# Reading the interface of a minibinder against bacterial single-stranded DNA-binding protein

The starting design is a 73-residue minibinder that lays three helices across a largely β-stranded surface of its target, a bacterial single-stranded DNA-binding protein. All structures here are computed, so every effect on binding is a prediction rather than a measurement.

Target sequence: MSRIIIRKAIAQQRSVKGKNGTTYNFNEQNAALEKDGEDFPHPFRVRLADGQAPYPAGDYAVAPASFEIGQFGDLVIGRRLQLVPIMPAANPAAPK

Starting binder: GEYRFFRRFREQGGVSPALAELILAGLKEARAEFRANLDRYPEFMQRNLARHFEEEIAGLERFIREERARRAQ

Structure prediction before any mutation:
């Protein structure tokens, strides 16, 4: 199974220049894409919404909320992926 | 060709089968939620959504298959 792995709950600000010369700032987290049976994870940056706290360390899947429904029933692919946690691998015996 | 959703991810580390599989799984979950709540949508939206989900899922499955074949060479 493929998954997104966050190793540190740390965001980094990135700046890009818009079409009209305006500088836009947004936050990203470093992550990795991992598939069972592969030797090396693939680097991936996760874009955060304005004011969103960084994701905690853990394993993640792509949330269904990443896909939005438009006014005419069209499927609107969002500006960024939203993540939902998978069971943490570091705590298999955690109390419930 | 390039799957349109992936244009937004070119700057984030590129497009890979691993990313595509994650997005495909998320799309299938979204389709299941839509199907479970079908009565909440007008009929025209029901038909449009059903078509769009199948088109996007099929397109993504095609991308994954072709990309894996390309990388196996």
């Amino acid at each position: 199974m493929s998954r997104i792995i966050i190793r540190k709950a740390i965001a980094q600000q990135r700046s890009v220049k818009g079409k009209n010369g305006t500088t836009y700032n947004f936050n990203e987290q470093n992550a990795a894409l991992e598939k069972d049976g592969e030797d090396f994870p693939h680097p991936f940056r996760v874009r955060l919404a304005d004011g969103q706290a960084p994701y905690p360390a853990g394993d993640y899947a792509v949330a269904p909320a990443s896909f939005e429904i438009g006014q005419f029933g069209d499927l609107v692919i969002g500006r960024r992926l939203q993540l939902v946690p998978i069971m943490p691998a570091a705590n298999p015996a955690a109390p419930k | 060709g390039e799957y349109r959703f992936f244009r937004r991810f070119r700057e984030q580390g590129g497009v890979s089968p691993a990313l595509a599989e994650l997005i495909l799984a998320g799309l299938k979950e979204a389709r299941a939620e839509f199907r479970a709540n079908l009565d909440r949508y007008p009929e025209f939206m029901q038909r449009n959504l059903a078509r769009h989900f199948e088109e996007e899922i099929a397109g993504l499955e095609r991308f994954i298959r072709e990309e894996r074949a390309r990388r196996a060479q």

On binder helix 1, F5, F9 and Q12 meet target F67, I77, L81 and F44. Helix 2 sets L19, L22, I23 and L27 against a hydrophobic stretch that includes target I4, L33 and F67, while binder E21 forms a salt bridge with target K35. Helix 3 follows the target segment from I69 to L75.

Each candidate is made from, and compared with, the baseline, meaning the best design so far.

## G26A

What effect does G26A have on affinity for the target? Predicted affinity increases. Binder G26, on helix 2, only grazes target V62, P64 and F67, whereas alanine rests its methyl group on V62. Binder L22 also gains contact with target A61, and binder Q12 with target R45. Alanine plausibly fills a small gap while steadying the helix. This candidate becomes the baseline.

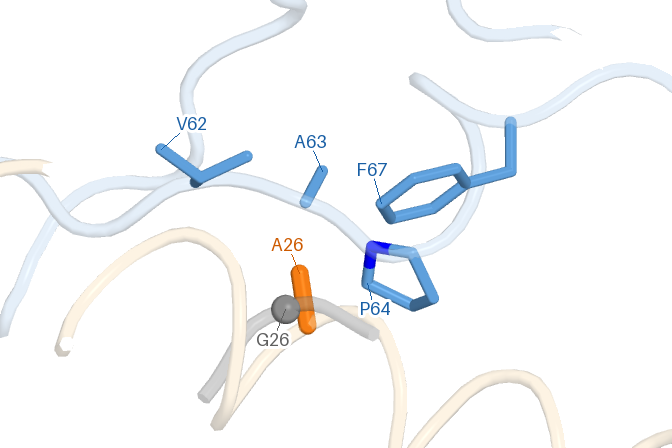
G26A is shown with the old residue in gray, the new side chain in orange, and target V62, A63, P64 and F67 in blue. Each close-up shows one of several predicted models, with close polar atoms joined by dashes; the text goes by what most predictions agree on, which may be fewer bonds.

## Q12H

How does Q12H affect binding strength? Modelled binding strength decreases. Binder Q12 lies against target F44 and R45 and hydrogen-bonds to the R45 backbone. Histidine makes no lasting contact, and neighboring binder E11 loses its own bond to R45. The ring may be unable to reproduce the geometry of glutamine's flexible amide. The baseline stands.

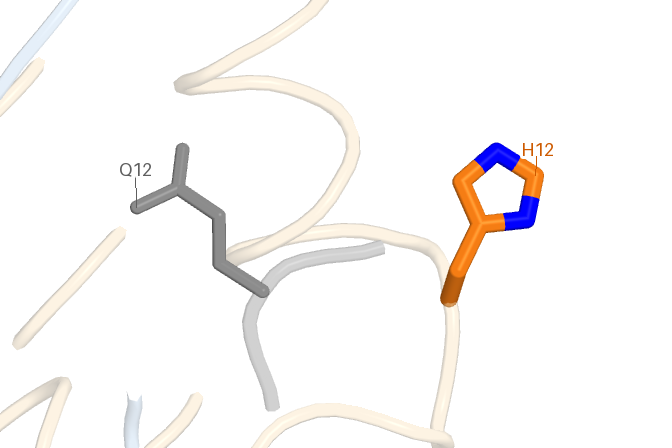
Q12H is shown with the old binder laid onto the new pose.

## F9L

What would you expect F9L to do to binding? It probably weakens it, according to the prediction. Binder F9 reaches from helix 1 to target F44, I77 and L81, but leucine holds none of them, and nearby backbone hydrogen bonds to target R45 disappear. Leucine is also hydrophobic, so the likely shortfall is reach. F9 stays.

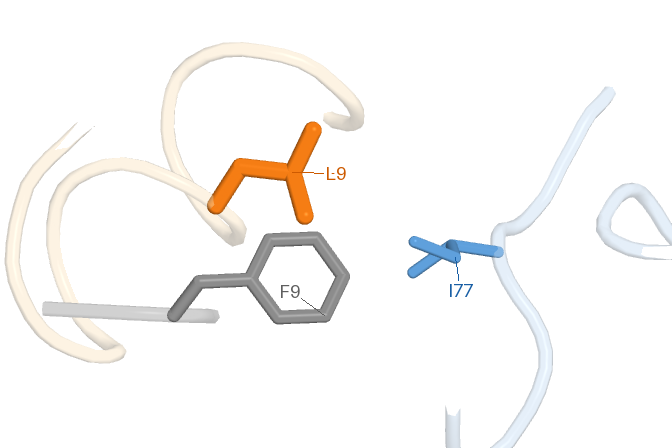
F9L appears beside target I77, with the old binder laid onto the new pose.

## Q12R + A30D + H52Y

What happens to affinity with Q12R + A30D + H52Y? Predicted affinity falls sharply. In the baseline, binder Q12 meets target F44 and R45, binder A30 sits near target P64 and F67, and binder H52 touches target D74 and L75. The candidate cannot be placed reliably, so its contacts are unknown. Aspartate beside a hydrophobic patch could be costly, but no substitution can be singled out. None is kept.

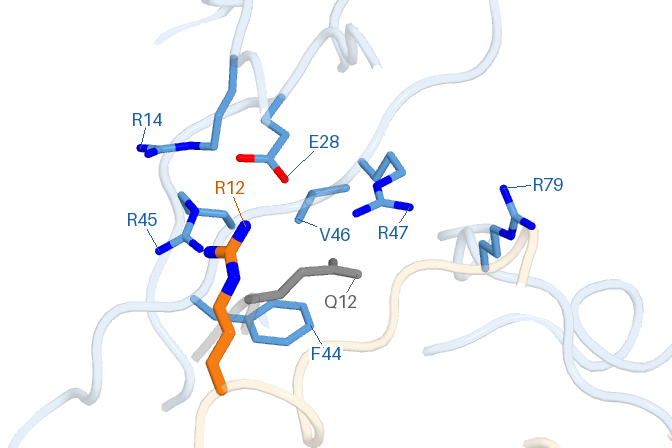
Q12R is laid onto the earlier pose, near target F44, R45, R47 and R79.

## Q12Y + A18I + E33Q

What is the impact of Q12Y + A18I + E33Q on binding strength? Computed binding strength increases. Binder position 12 changes partners: it leaves target F44 and R45, and the tyrosine lies along I77, R79, R80 and L81, hydrogen-bonding to the backbone of the G78 to R80 loop. Binder I18 settles against target L33, E34 and K35, which alanine only brushed, and binder Q33 keeps the contact with target P64.

Meanwhile, binder F9 lets go of target I77 and L81, and binder E11 loses its bond to target R45. The new contacts at 12 and 18 may both outweigh these losses, though their shares cannot be separated. All three substitutions enter the baseline.

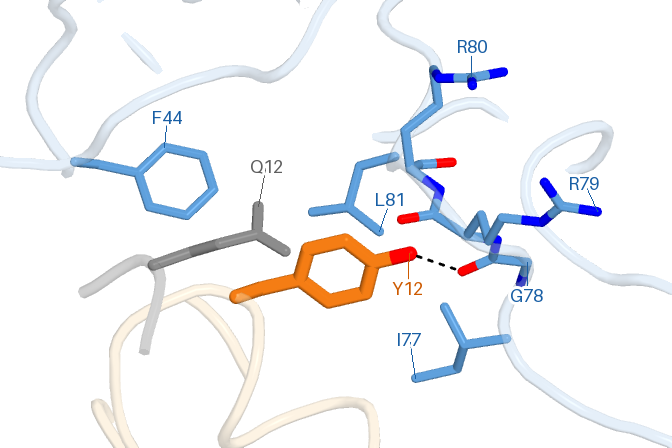
Q12Y is shown with target F44 and I77 through L81, the old binder laid onto the new pose.

## L22Y + F44L + R68K

What should L22Y + F44L + R68K do to binding, if anything? The prediction is that it weakens it greatly. Beforehand, binder L22 fits against target S2, R3 and I4, binder F44 meets target F72, and binder R68 pairs with target E38. No trustworthy arrangement emerges afterward. Tyrosine might crowd the site at 22, but there are no contacts to confirm that. The baseline is unchanged.

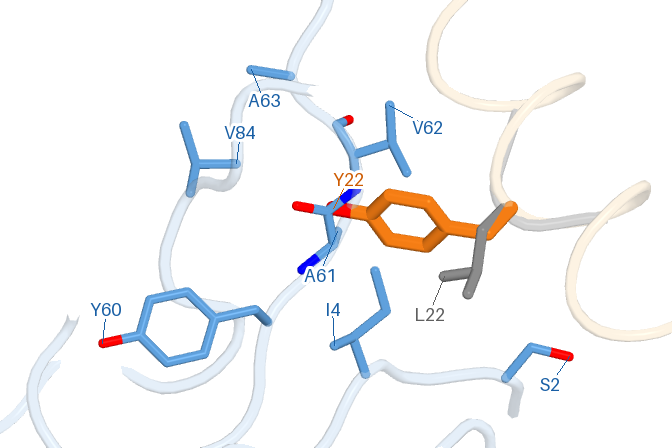
L22Y is laid onto the earlier pose, among target S2, I4, A61 and V62.

## L19F

How does affinity respond to L19F? Predicted affinity rises. Binder L19, on helix 2, touches target L33 and F44. Phenylalanine keeps both and extends to L81, while binder I23 gains contact with target V62. The larger ring seems to fill this hydrophobic site more completely. L19F is carried forward.

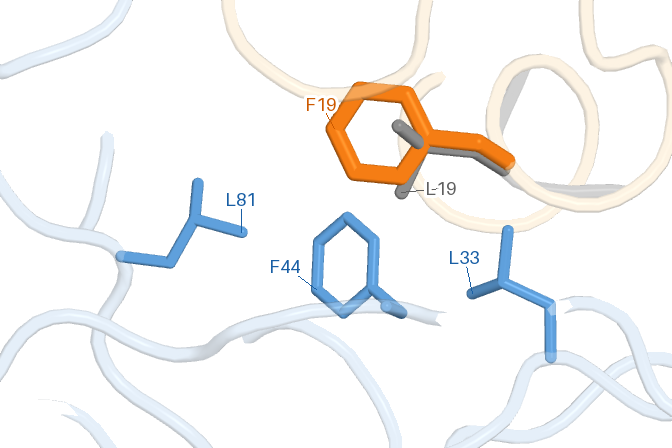
L19F is shown with target L33, F44 and L81.

## H52S

What does H52S mean for binding strength? Modelled binding strength drops steeply. Binder H52, on helix 3, leans on target D74. Serine instead touches target L75 and hydrogen-bonds to its backbone. Farther away, binder F19 loses target L33 and binder A30 loses target F67. The small side chain may let the binder shift at the expense of helix 2. H52 stays.

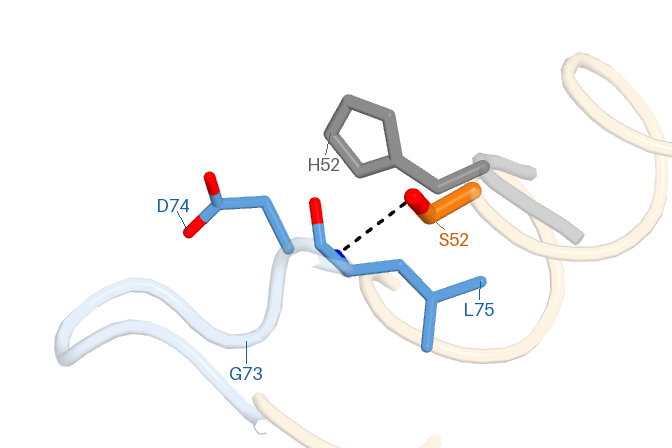
H52S is shown with target G73, D74 and L75.

## Y41F

Would you expect Y41F to change the strength of binding? Probably not, as the prediction is about the same. Binder Y41, in a loop, skims target I69, and phenylalanine makes fuller contact with it. Neither that closer fit nor the missing hydroxyl appears to matter much. The baseline keeps tyrosine.

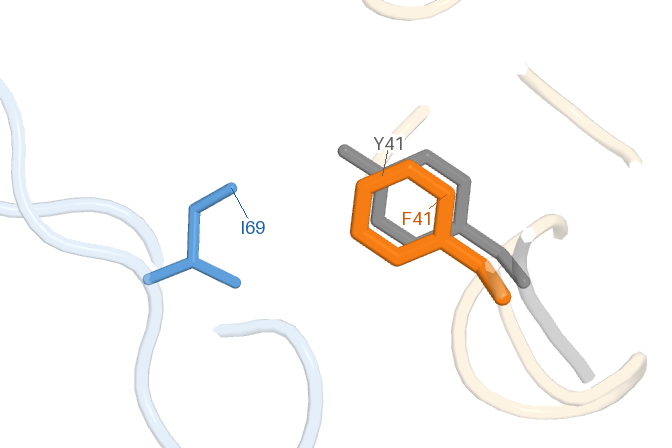
Y41F is shown beside target I69.

## H52N

What effect does H52N have on affinity? Computed affinity decreases. Asparagine trades histidine's contact with target D74 for one with L75 and a hydrogen bond to the G73 backbone. Binder F9 gains target I77, but binder F5, Y12 and A26 lose contact with target V76, I77 and F67, respectively. As with serine, a new hydrogen bond apparently fails to replace the fit of the ring. The candidate is set aside.

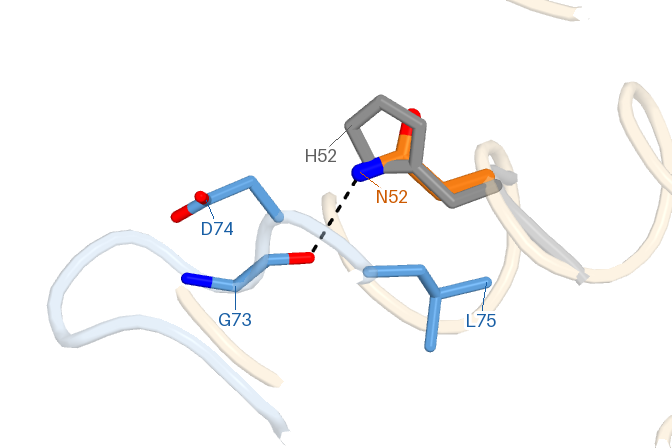
H52N is shown with target G73, D74 and L75.

## F5M + M45S + H52S

How does F5M + M45S + H52S affect binding strength? Predicted binding strength decreases greatly. Binder M5 retains phenylalanine's partners, target F67, L75, V76 and I77. Binder S45 gives up methionine's contact with target Q71, while binder S52 touches target D74 and L75. Binder Y12 also loses hydrogen bonds to target G78 and R80. H52S is already very costly alone, so this says little about the other two substitutions. None is adopted.

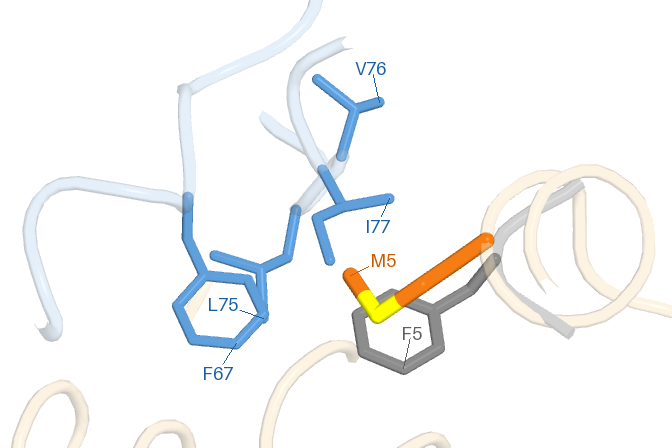
F5M is shown with target F67, L75, V76 and I77.

## G13Y

What would you expect from G13Y? It is predicted to weaken binding severely. Binder G13 hardly reaches target F44, whereas tyrosine lies against F44 and R45 and bonds to the R45 backbone. Binder F9 also regains target I77 and L81. However, binder Y12 loses target I77 and its hydrogen bonds to G78 and R79, suggesting that the new ring draws helix 1 away from a more valuable arrangement. Glycine stays.

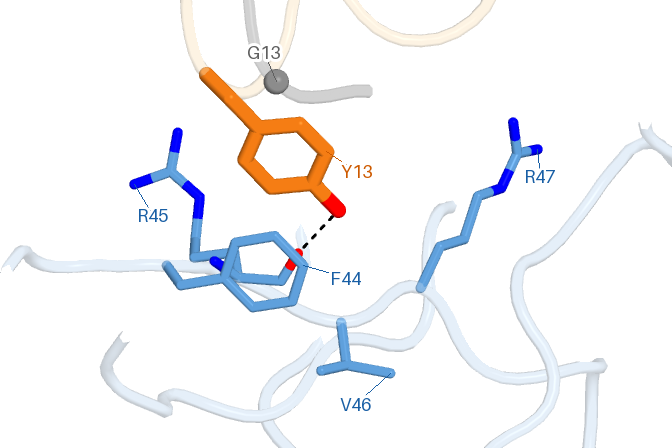
G13Y is shown with target F44 through R47, the old binder laid onto the new pose.

## F19Y

What happens to affinity with F19Y? Modelled affinity decreases. Binder F19 touches target L33, F44 and L81, and tyrosine keeps only F44 and L81. Its hydroxyl is probably unwelcome among these nonpolar side chains, since burying a polar group without a partner costs energy. The baseline retains F19.

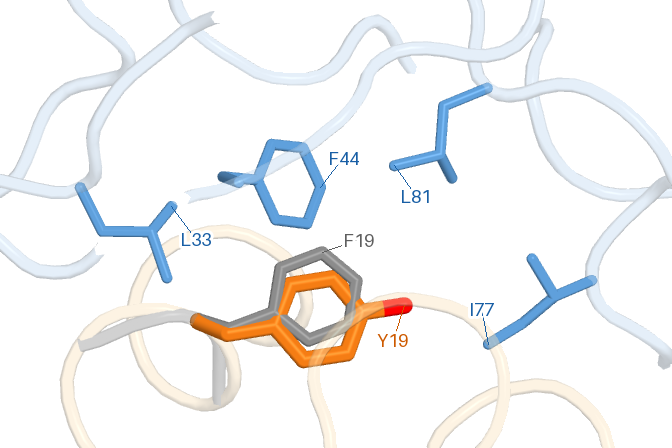
F19Y is shown with target L33, F44, I77 and L81.

## L49A

What is the impact of L49A on binding strength? Predicted binding strength declines. Binder L49, on helix 3, spans target I69, G73 and L75. Alanine keeps I69 and G73, adding a backbone hydrogen bond to G73, but misses L75. Binder F34 and E56 pick up contacts nearby, while binder F5 loses target L75 and binder A30 loses target F67. Leucine's bulk likely helps seat this hydrophobic cluster, and it is retained.

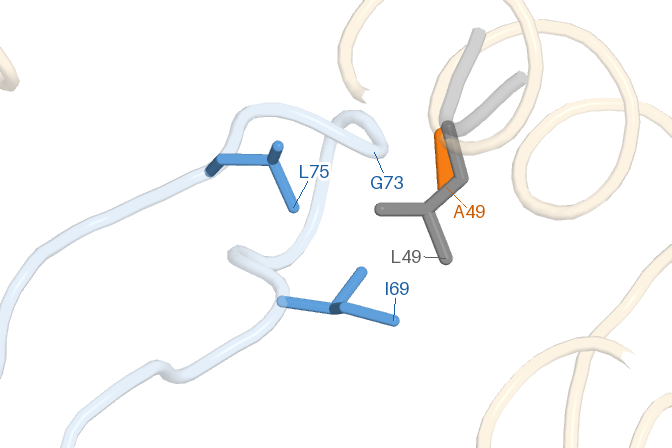
L49A is shown with target I69, G73 and L75.

## R4N + F19L + F53V

What is R4N + F19L + F53V likely to do to binding? The prediction is much weaker binding. Binder position 4 loses its faint contact with target D74 and V76, binder L19 no longer reaches target L81, and binder V53 still touches target L75, as phenylalanine does. F19L reverses an earlier gain and so probably contributes, but the roles of the other two are unresolved. The baseline holds.

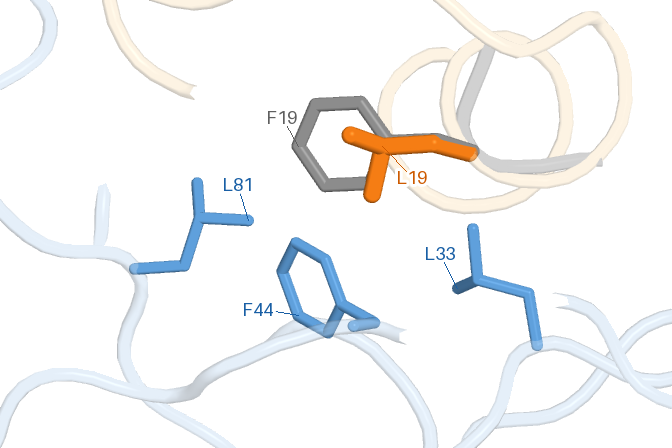
F19L is shown with target L33, F44 and L81.

## L27I + A30V + L49Y

How does affinity respond to L27I + A30V + L49Y? Computed affinity falls a long way. Binder I27 keeps target F67 and adds L75, and binder V30 keeps target P64 and F67. Binder Y49 holds target I69 and G73 but loses L75, and binder Q33 parts from target P64. These modest changes do not explain so large a drop, although β-branched isoleucine and valine generally suit helices less well. All three are discarded.

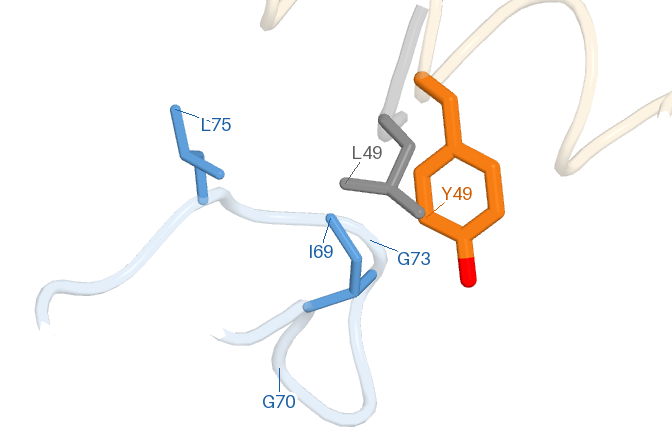
L49Y is shown with target I69, G70, G73 and L75.

## R8F

What does R8F do to binding strength? Modelled binding strength decreases sharply. Binder R8, on helix 1, lies along target I77 and R79 and hydrogen-bonds to the backbone of I77 and G78. Phenylalanine touches I77 and L81 but cannot make those bonds. Binder F5 also loses target L75 and V76, and binder Y12 loses target I77. Arginine appears to position this part of the helix, and it stays.

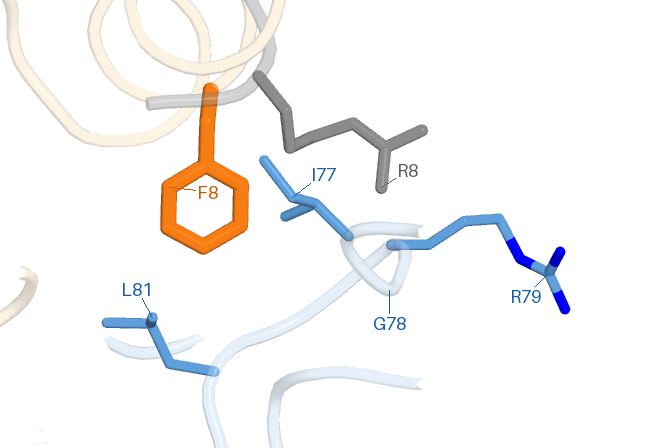
R8F is shown with target I77, G78, R79 and L81.

## F5E + I23T + R68Y

What would you expect F5E + I23T + R68Y to do to binding? It is predicted to weaken it greatly. In the baseline, binder F5 covers target F67 and L75 through I77, binder I23 meets target V62 and F67, and binder R68 forms a salt bridge with target E38. The candidate's placement is too uncertain to read. Putting polar groups against hydrophobic surface is a plausible cause, but no substitution is isolated. None is kept.

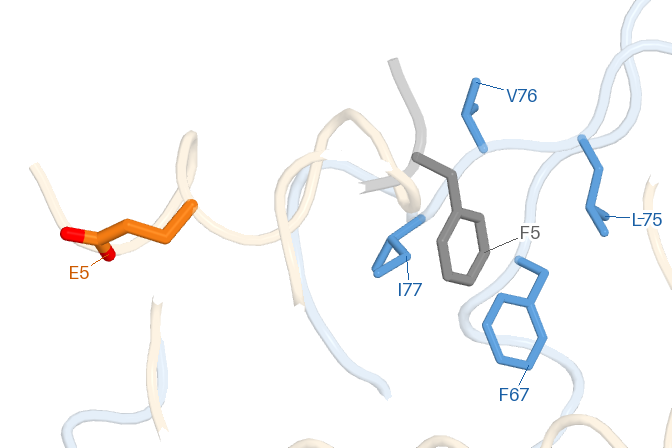
F5E is laid onto the earlier pose, beside target F67, L75, V76 and I77.

## R8Y + I18W + R68Y

What effect does R8Y + I18W + R68Y have on affinity? Predicted affinity is far lower. Binder W18 keeps isoleucine's partners and adds target S2, E38 and H42. Binder Y68 exchanges the salt bridge to target E38 for a hydrogen bond to K35. Binder Y8 bonds to the backbone of target G78 but no longer to that of I77. Binder F5 and Y12 suffer the same losses as with R8F, which hints at position 8 without proving it responsible. The baseline remains.

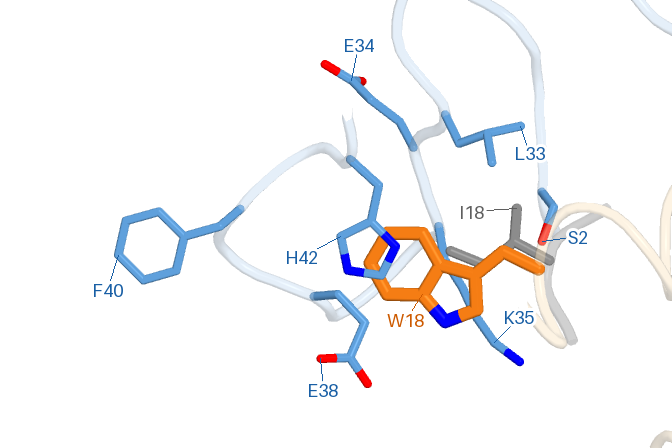
I18W is shown with target S2, L33, E34, K35, E38 and H42.

## The design carrying G26A + Q12Y + A18I + E33Q + L19F

The best design overall carries these five substitutions. It is predicted to bind far better than the starting design, and its interface is modelled with confidence.

Final binder: GEYRFFRRFREYGGVSPIFAELILAALKEARAQFRANLDRYPEFMQRNLARHFEEEIAGLERFIREERARRAQ

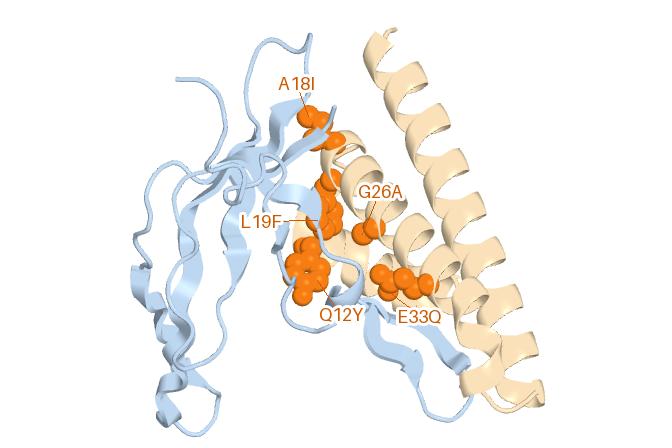
The whole final complex shows the target in pale blue and the binder in pale orange, with side chains that differ from the start as orange spheres.

## What this target wants from a binder

On binder helix 1, the predictions favor side chains that both lie against the target and hydrogen-bond to its backbone between I77 and R80. Arginine at 8 and tyrosine at 12 do this, while binder F5 covers the adjoining hydrophobic surface.

On helix 2, they favor nonpolar side chains sized to their sites. Phenylalanine at 19 outperforms leucine and tyrosine against target L33, F44 and L81, and alanine at 26 outperforms glycine against target V62. Binder I18, L22, I23, L27 and A30 complete this face, though none is tested alone.

On helix 3, they favor leucine over alanine at 49, facing target I69 and L75, and histidine over smaller polar residues at 52, beside target D74. Binder loop position 41 accepts either tyrosine or phenylalanine.

The predictions argue against phenylalanine at binder position 8, a bulky ring at 13, a hydroxyl on the ring at 19, and smaller residues at 49 or 52. More tentatively, they disfavor acidic side chains facing target F67. An added contact or hydrogen bond often comes with losses elsewhere, so the favored design is one that keeps all three helices seated together.